# Variants of a minibinder against peptide deformylase

The target is bacterial peptide deformylase.

Target sequence: MAVLPIVVWPDARLRQETRRVEQVDDAVRDLYRNLVDTMYSLNGLGIAAVQIGDPTQMFIVEPALAGRDANDEPVAFINPEVVWTSEDSDKSEEGCLSFPGIYVQVDRPAKARVRALGIDGEIFEVEAEGLFARCLLHENDHLTGKLLVDFVGPLKRQMIRRKLNRQHGSEPNAA

Starting binder sequence: NQEEMARERFDEIMREVDKESGSGMSDEEILRKAEALVKFLLKEATRRGFTPEEVEILKILLDVVRKLRAKQ

The predicted pose of the binder on its target:
Amino acid sequence: MAVLPIVVWPDARLRQETRRVEQVDDAVRDLYRNLVDTMYSLNGLGIAAVQIGDPTQMFIVEPALAGRDANDEPVAFINPEVVWTSEDSDKSEEGCLSFPGIYVQVDRPAKARVRALGIDGEIFEVEAEGLFARCLLHENDHLTGKLLVDFVGPLKRQMIRRKLNRQHGSEPNAA
Amino acid sequence: NQEEMARERFDEIMREVDKESGSGMSDEEILRKAEALVKFLLKEATRRGFTPEEVEILKILLDVVRKLRAKQ
Repeated sequence: MAVLPIVVWPDARLRQETRRVEQVDDAVRDLYRNLVDTMYSLNGLGIAAVQIGDPTQMFIVEPALAGRDANDEPVAFINPEVVWTSEDSDKSEEGCLSFPGIYVQVDRPAKARVRALGIDGEIFEVEAEGLFARCLLHENDHLTGKLLVDFVGPLKRQMIRRKLNRQHGSEPNAA
Repeated sequence: NQEEMARERFDEIMREVDKESGSGMSDEEILRKAEALVKFLLKEATRRGFTPEEVEILKILLDVVRKLRAKQ
């Protein structure tokens, strides 16, 4: 049970291929606990395993987003599949723990239905809308190596790169 | 109108949350108000979308709820 370092873009681990879970065993439950501790330490609404350097096909979501009590356990989505999205979309700004201080406007389907294994090993399905749907689609993108910077053009991406580099103090005069 | 009333309620609850350490409001009352605001923000975000500021406030409120529940 540990708070782990967040993998920050442009670290190549954020684009690595993720591995399906064949069964929910003690290793998966340990990963779940590490994701929970790390998400809560950073006040995140969701986190994918790849963001702590683990290529397991798993993310978790704040229970309140899923319509549960805020003190319930975070909801695990293991081997998630987006089985449906609405034709209508909305635009909203998204942040990400792997892009600290960065917000990107992203157009996403307004609703989504997602099927997954829970931490109990049982298959479940949710239909989501609003911030919940956006969070699910955001976290699912991580499991396929798709990142916030994939929604912007090359100039904006370079500006994001420079901003993140300045947070580490490494590029004083980059354009 | 719904937006104006929503902002007034939000402002009221945030003032109470900001005073949690000595305002005369009990932890129990702070928790109740924070939980109500979380539900309100989630409903508002679903209906109208959200700003980064609103998401950050939601995160703060969720952290407050979690910490106060842990004390009990």

All structures and binding outcomes described here are computed predictions, not measurements.

## 1. Pro52→Gly

Should the binder carry Pro52→Gly, its predicted affinity falls far below that of the starting design. Binder Pro52, in helix 3, rests against target Glu93 and Tyr103, whereas the glycine variant has no reliable bound position. Glycine removes the ring and frees the backbone, and either effect may be costly in this sequence. The starting design remains the running best.

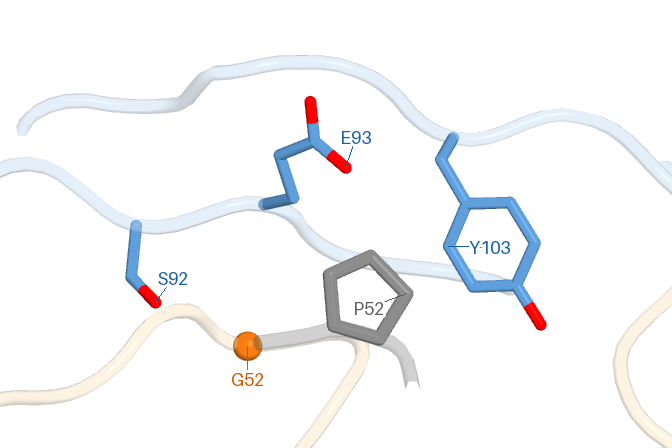
Pro52→Gly laid onto the earlier pose near target Ser92, Glu93 and Tyr103, with the old side chain gray, the new residue orange and target residues blue. Throughout, dashed lines are the polar contacts of just the one model drawn; the text follows the consensus of the predictions, so the two can differ.

## 2. Arg32→Lys

With Arg32→Lys, predicted binding is probably indistinguishable from the running best. Neither side chain makes lasting contact with the target from this helix 2 position, and both are positively charged, which plausibly explains the tolerance. The swap is not kept.

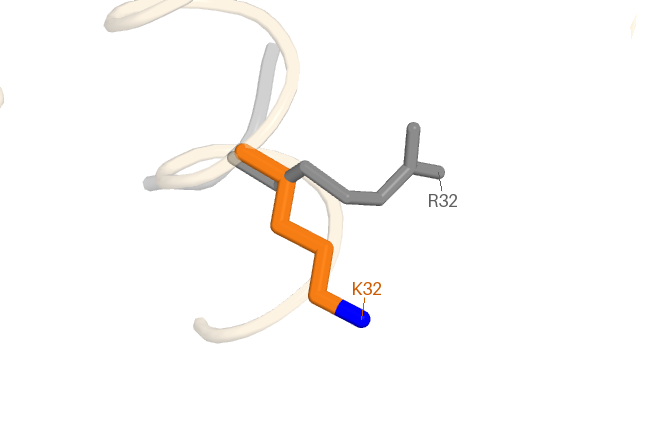
Arg32→Lys, with no target residue near enough to draw.

## 3. Leu58→Pro

Once Leu58→Pro is made, the binder is expected to grip the target far more loosely than the running best does. Binder Leu58 only grazes target Leu45, Leu65 and Leu131, yet the variant cannot be placed with confidence. Proline lacks the amide hydrogen needed for helical hydrogen bonding, so distortion of helix 3 is a likelier cause than lost contact. Leu58 stays.

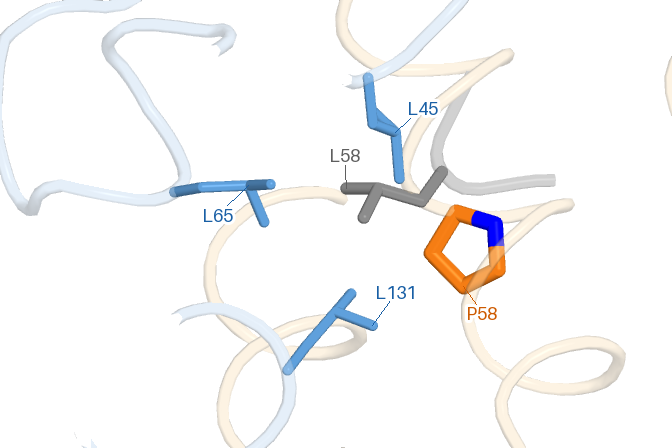
Leu58→Pro laid onto the earlier pose, with target Leu45, Leu65 and Leu131.

## 4. Leu42→Phe and Val55→Ile

Combining Leu42→Phe with Val55→Ile hurts predicted binding. In the running best, Leu42 in helix 2 lies against target Ala64, and Val55 in helix 3 brushes target Leu45. The variant's placement is uncertain. Both swaps add hydrophobic bulk and may crowd the interface, but their effects cannot be separated. Neither is kept.

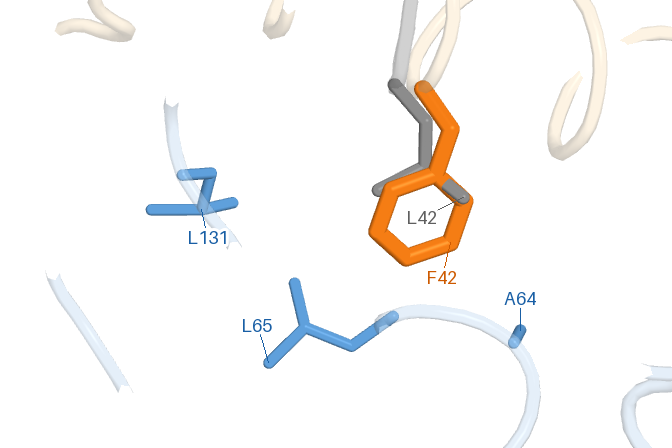
Leu42→Phe, with target Ala64, Leu65 and Leu131.

## 5. Lys59→Ala

Should the binder carry Lys59→Ala, its affinity is predicted to hold roughly steady. Binder Lys59, in helix 3, meets target loop residues Asn43 and Leu45, while alanine reaches only Asn43.

Elsewhere, binder Ala45 and Val55 take over from Phe50 against target Leu131, with Ala45 adding a hydrogen bond between the backbones. Binder Glu56 loses its hydrogen bond to target Tyr103. These gains and losses may cancel, and the running best is unchanged.

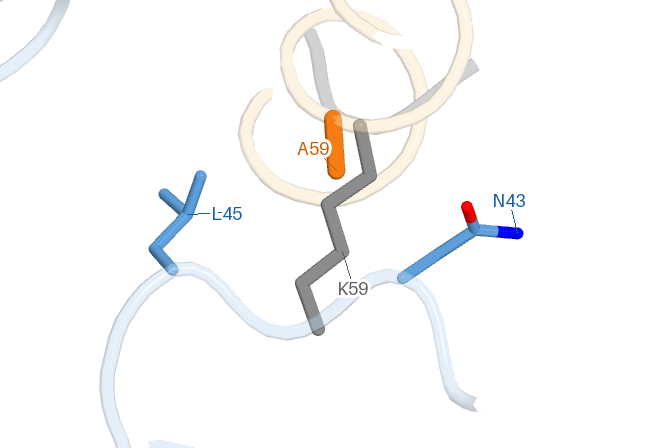
Lys59→Ala, with target Asn43 and Leu45.

## 6. Arg66→Glu

With Arg66→Glu, the prediction is for much looser binding than the running best. Binder Arg66, in helix 3, lies against Tyr40 on a target helix, and glutamate leaves no dependable complex. The swap shortens the side chain and reverses its charge, which probably suits neither the aromatic ring nor a site containing acidic target residues such as Glu62. Arg66 stays.

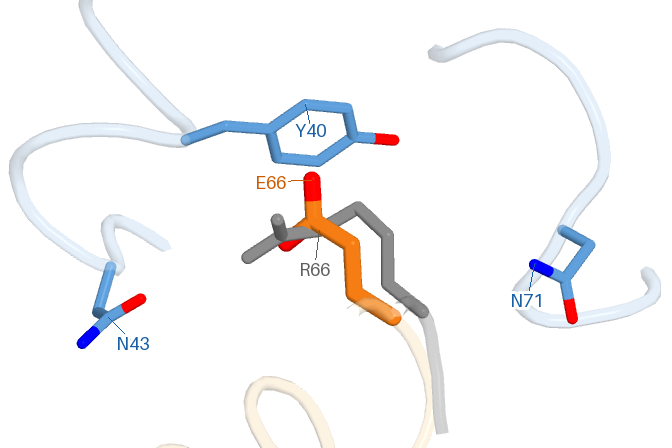
Arg66→Glu laid onto the earlier pose, with target Tyr40, Asn43 and Asn71.

## 7. Ala45→Gln

Once Ala45→Gln is made, the modelled grip is about as tight as that of the running best. Binder Ala45, in helix 2, has no persistent target contact. Glutamine reaches target Gly130 and Leu131 and hydrogen-bonds to the Leu131 backbone. The cost of ordering and desolvating a flexible polar side chain may offset these gains. The swap is not carried forward.

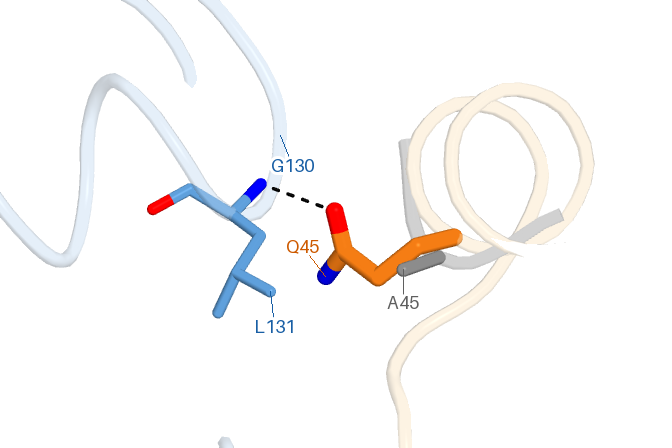
Ala45→Gln, with target Gly130 and Leu131.

## 8. Arg66→Trp

The Arg66→Trp swap severely hurts predicted binding. Tryptophan could in principle stack on target Tyr40, where arginine rests, but no convincing bound arrangement emerges. A rigid aromatic group apparently cannot replace a long, positively charged side chain here. The swap is dropped.

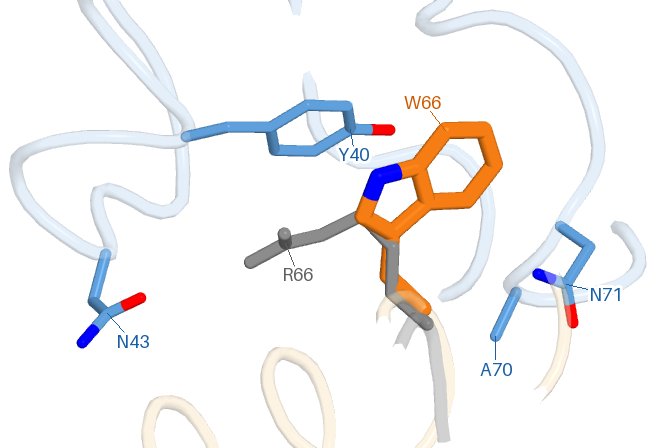
Arg66→Trp laid onto the earlier pose, with target Tyr40, Asn43, Ala70 and Asn71.

## 9. Pro52→His and Val65→His

Should the binder carry both Pro52→His and Val65→His, its computed affinity stays about level. Binder His52 retains contact with target Tyr103 but gives up Glu93. Further along helix 3, Val65 only skims target Ala70 and Asn71, whereas His65 settles against Ala70 and hydrogen-bonds to Asn71. Binder Lys59 also loses contact with target Asn43. The swaps may offset each other or each matter little, and neither is kept.

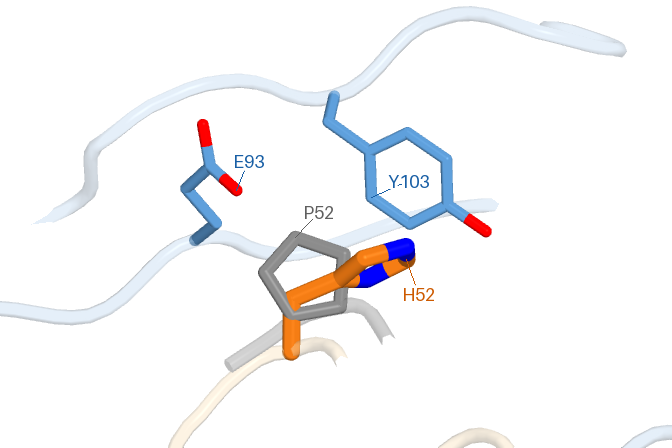
Pro52→His, with target Glu93 and Tyr103.

## 10. Arg66→Met

With Arg66→Met, binding is expected to be far looser than in the running best. Methionine is long and flexible enough that it might preserve arginine's contact with target Tyr40, yet the variant finds no reliable position. Together with the glutamate and tryptophan results, this suggests that the positive charge or the guanidinium group itself matters. Arg66 is retained.

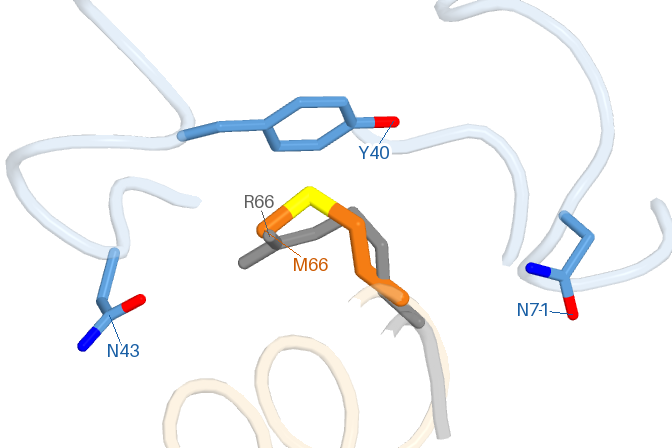
Arg66→Met laid onto the earlier pose, with target Tyr40, Asn43 and Asn71.

## 11. Val38→Ile and Pro52→Gly

Once Val38→Ile and Pro52→Gly are made, the binder is predicted to hold the target much more loosely than the running best does. Beforehand, Val38 in helix 2 lightly touches target Ala64, and Pro52 meets target Glu93 and Tyr103. Afterwards, the complex is poorly defined. Glycine alone causes a large loss in variant 1, so it may account for this one, with no evident rescue by isoleucine. The pair is dropped.

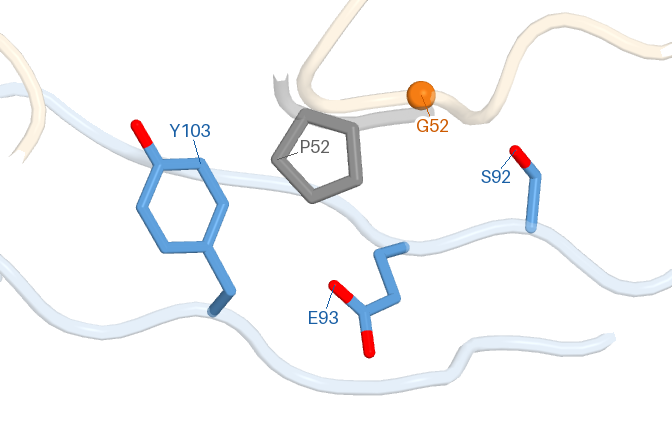
Pro52→Gly laid onto the earlier pose, with target Ser92, Glu93 and Tyr103.

## 12. Phe50→Leu and Arg69→Lys

Pairing Phe50→Leu with Arg69→Lys helps predicted binding. Binder Phe50, in the loop before helix 3, makes a backbone hydrogen bond to target Ser92 and leans on target Leu131, while leucine only brushes both. In helix 3, Lys69 keeps arginine's contact with target Asn71 but lacks its salt bridge to target Asp69.

These sparser contacts do not explain the gain, and neither swap can be credited alone. Both are carried forward in the new running best.

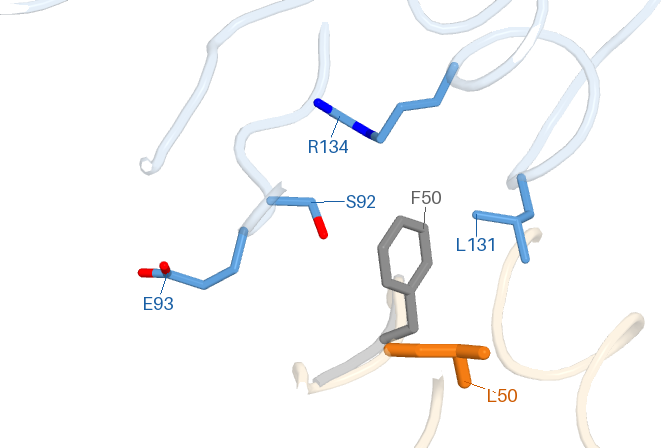
Phe50→Leu, with target Ser92, Glu93, Leu131 and Arg134.

## 13. Ala45→Gly and Lys59→Ser

Should the binder carry Ala45→Gly and Lys59→Ser, its predicted affinity drops steeply. In the running best, Ala45 grazes target Gly130 and Leu131, and Lys59 lies along target Asn43 and Leu45. The variant has no trustworthy placement. Alanine is tolerated at position 59 in variant 5, so lost lysine contacts seem an incomplete explanation. Glycine and serine both favor helices less than the residues they replace, which may weaken the fold. Neither is kept.

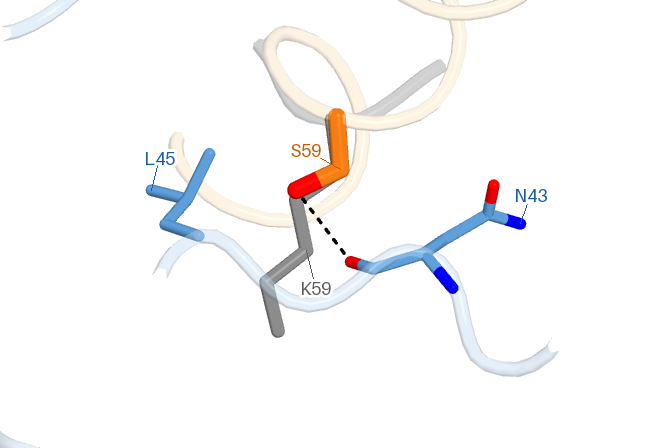
Lys59→Ser, with target Asn43 and Leu45.

## 14. Pro52→Gly

With Pro52→Gly, now made alongside Leu50 and Lys69, predicted binding is tighter than in the running best. Proline's packing against target Glu93 and Tyr103 gives way to a backbone hydrogen bond from Gly52 to Glu93, and binder Glu56 gains packing against Tyr103.

The same swap is strongly unfavorable in variants 1 and 11, so its effect depends on the surrounding sequence. Glycine has the amide hydrogen that proline lacks, and the smaller residue at nearby position 50 may let the backbone approach the target strand closely enough to use it. Gly52 joins the running best.

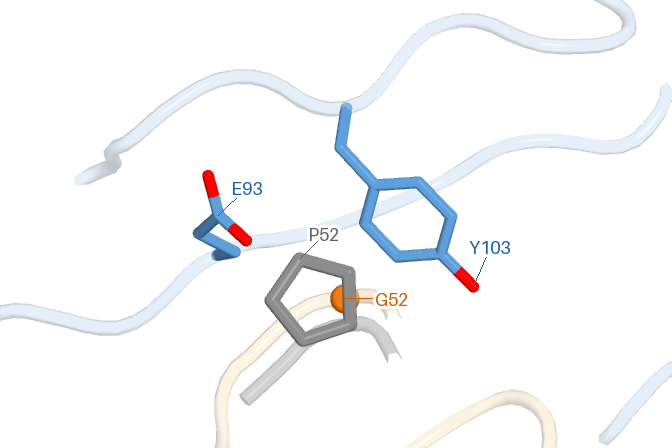
Pro52→Gly, with target Glu93 and Tyr103.

## 15. Ala6→Ile

Once Ala6→Ile is made, the binder is expected to grip more tightly than the running best does. Neither residue holds a contact with the target from this helix 1 position. Elsewhere, binder Gln2 loses contact with target Tyr103, and binder Val65 with target Ala70. The contacts do not account for the improvement, though better packing within the binder is one possibility. Ile6 is carried forward.

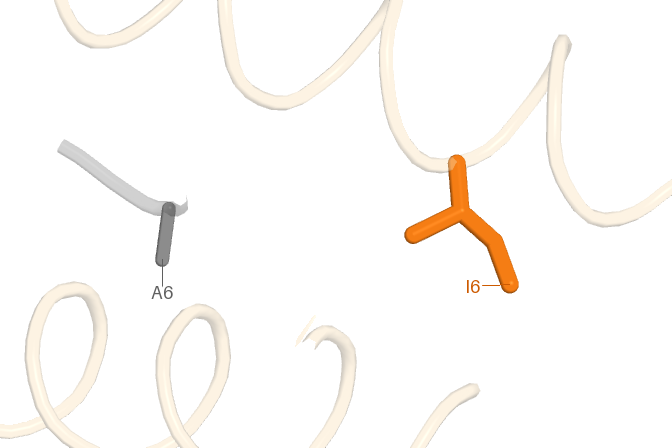
Ala6→Ile, with the old binder laid onto the new pose and no target residue near enough to draw.

## 16. Leu50→Thr and Val55→Tyr

Making Leu50→Thr and Val55→Tyr together greatly hurts modelled binding. In the running best, the Leu50 backbone hydrogen-bonds to target Ser92 and to the backbone of target Glu93, while Val55 sits against target Tyr103. The variant cannot be positioned reliably. Beta-branched threonine may reshape the loop, or tyrosine may be too large for valine's place. Both swaps are dropped.

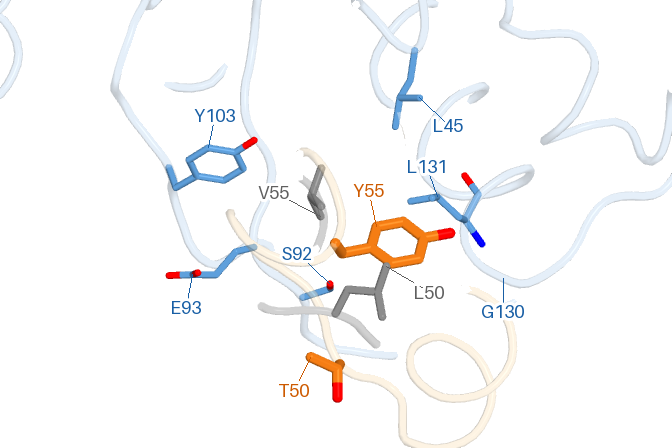
Leu50→Thr and Val55→Tyr laid onto the earlier pose, with target Leu45, Ser92, Glu93, Tyr103, Gly130 and Leu131.

## 17. Leu42→Glu and Arg66→Thr

Should the binder carry Leu42→Glu and Arg66→Thr, its computed affinity falls sharply. Binder Leu42 lightly touches target Ala64, Leu65 and Leu131, while Arg66 rests on target Tyr40 and now forms a salt bridge with target Glu62. No well-defined complex remains after the swaps. Losing arginine could be sufficient, judging by the other variants at position 66, and a charge beside a nonpolar patch may add to the cost. Neither swap is kept.

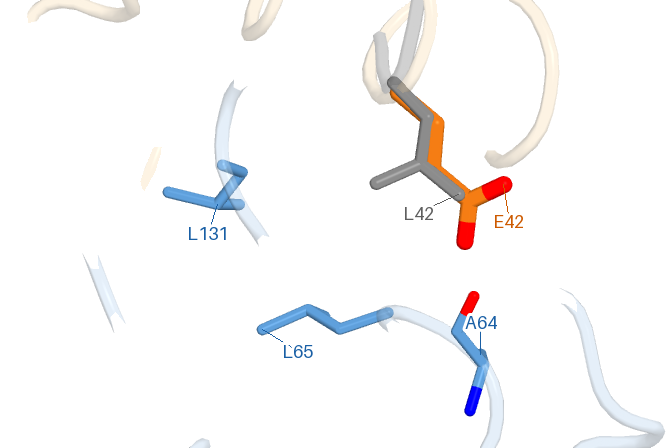
Leu42→Glu laid onto the earlier pose, with target Ala64, Leu65 and Leu131.

## What the target wants from a binder

The best design overall is variant 15, which carries Ala6→Ile, Phe50→Leu, Pro52→Gly and Arg69→Lys. It is predicted to bind far better than the starting design, and its interface is modelled with confidence.

Final binder sequence: NQEEMIRERFDEIMREVDKESGSGMSDEEILRKAEALVKFLLKEATRRGLTGEEVEILKILLDVVRKLKAKQ

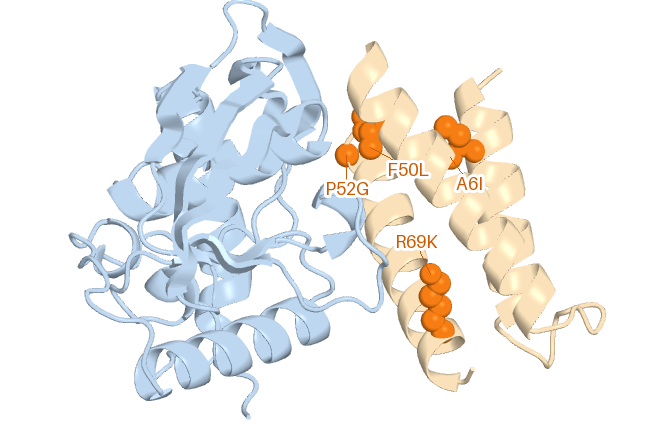
The final complex, with the target pale blue, the binder pale orange and side chains that differ from the start as orange spheres.

The predictions favor an interface carried by helix 3 and the loop before it. The clearest preference is for arginine at binder position 66, where it meets both aromatic Tyr40 and acidic Glu62 of the target. Nearby, binder Lys69 touches target Asn71 and, in the final complex, forms a salt bridge with target Asp69. In the middle of the helix, binder Leu62 lies against target Glu62, Asp63 against target Asn43, and Lys59 against target Asn43 and Leu45, although alanine is tolerated at 59 in the starting design.

At the other end, the predictions favor backbone hydrogen bonds to the target strand at Ser92 and Glu93, made by leucine at binder position 50 and glycine at 52. Among these variants, that glycine helps only when Leu50 and Lys69 are present. The compact, hydrophobic Val55 and the hydrogen-bonding Glu56 engage target Tyr103, and Thr46 in helix 2 meets target Glu129. Isoleucine is preferred to alanine at position 6, despite making no steady contact.

The predictions disfavor acidic or neutral replacements for binder Arg66, and proline at position 58. On the weaker evidence of paired swaps, they also caution against extra bulk at 42 and 55, a negative charge at 42, threonine at 50, and residues that weaken the helices at 45 and 59. Added contacts alone, as with glutamine at 45, need not improve predicted binding.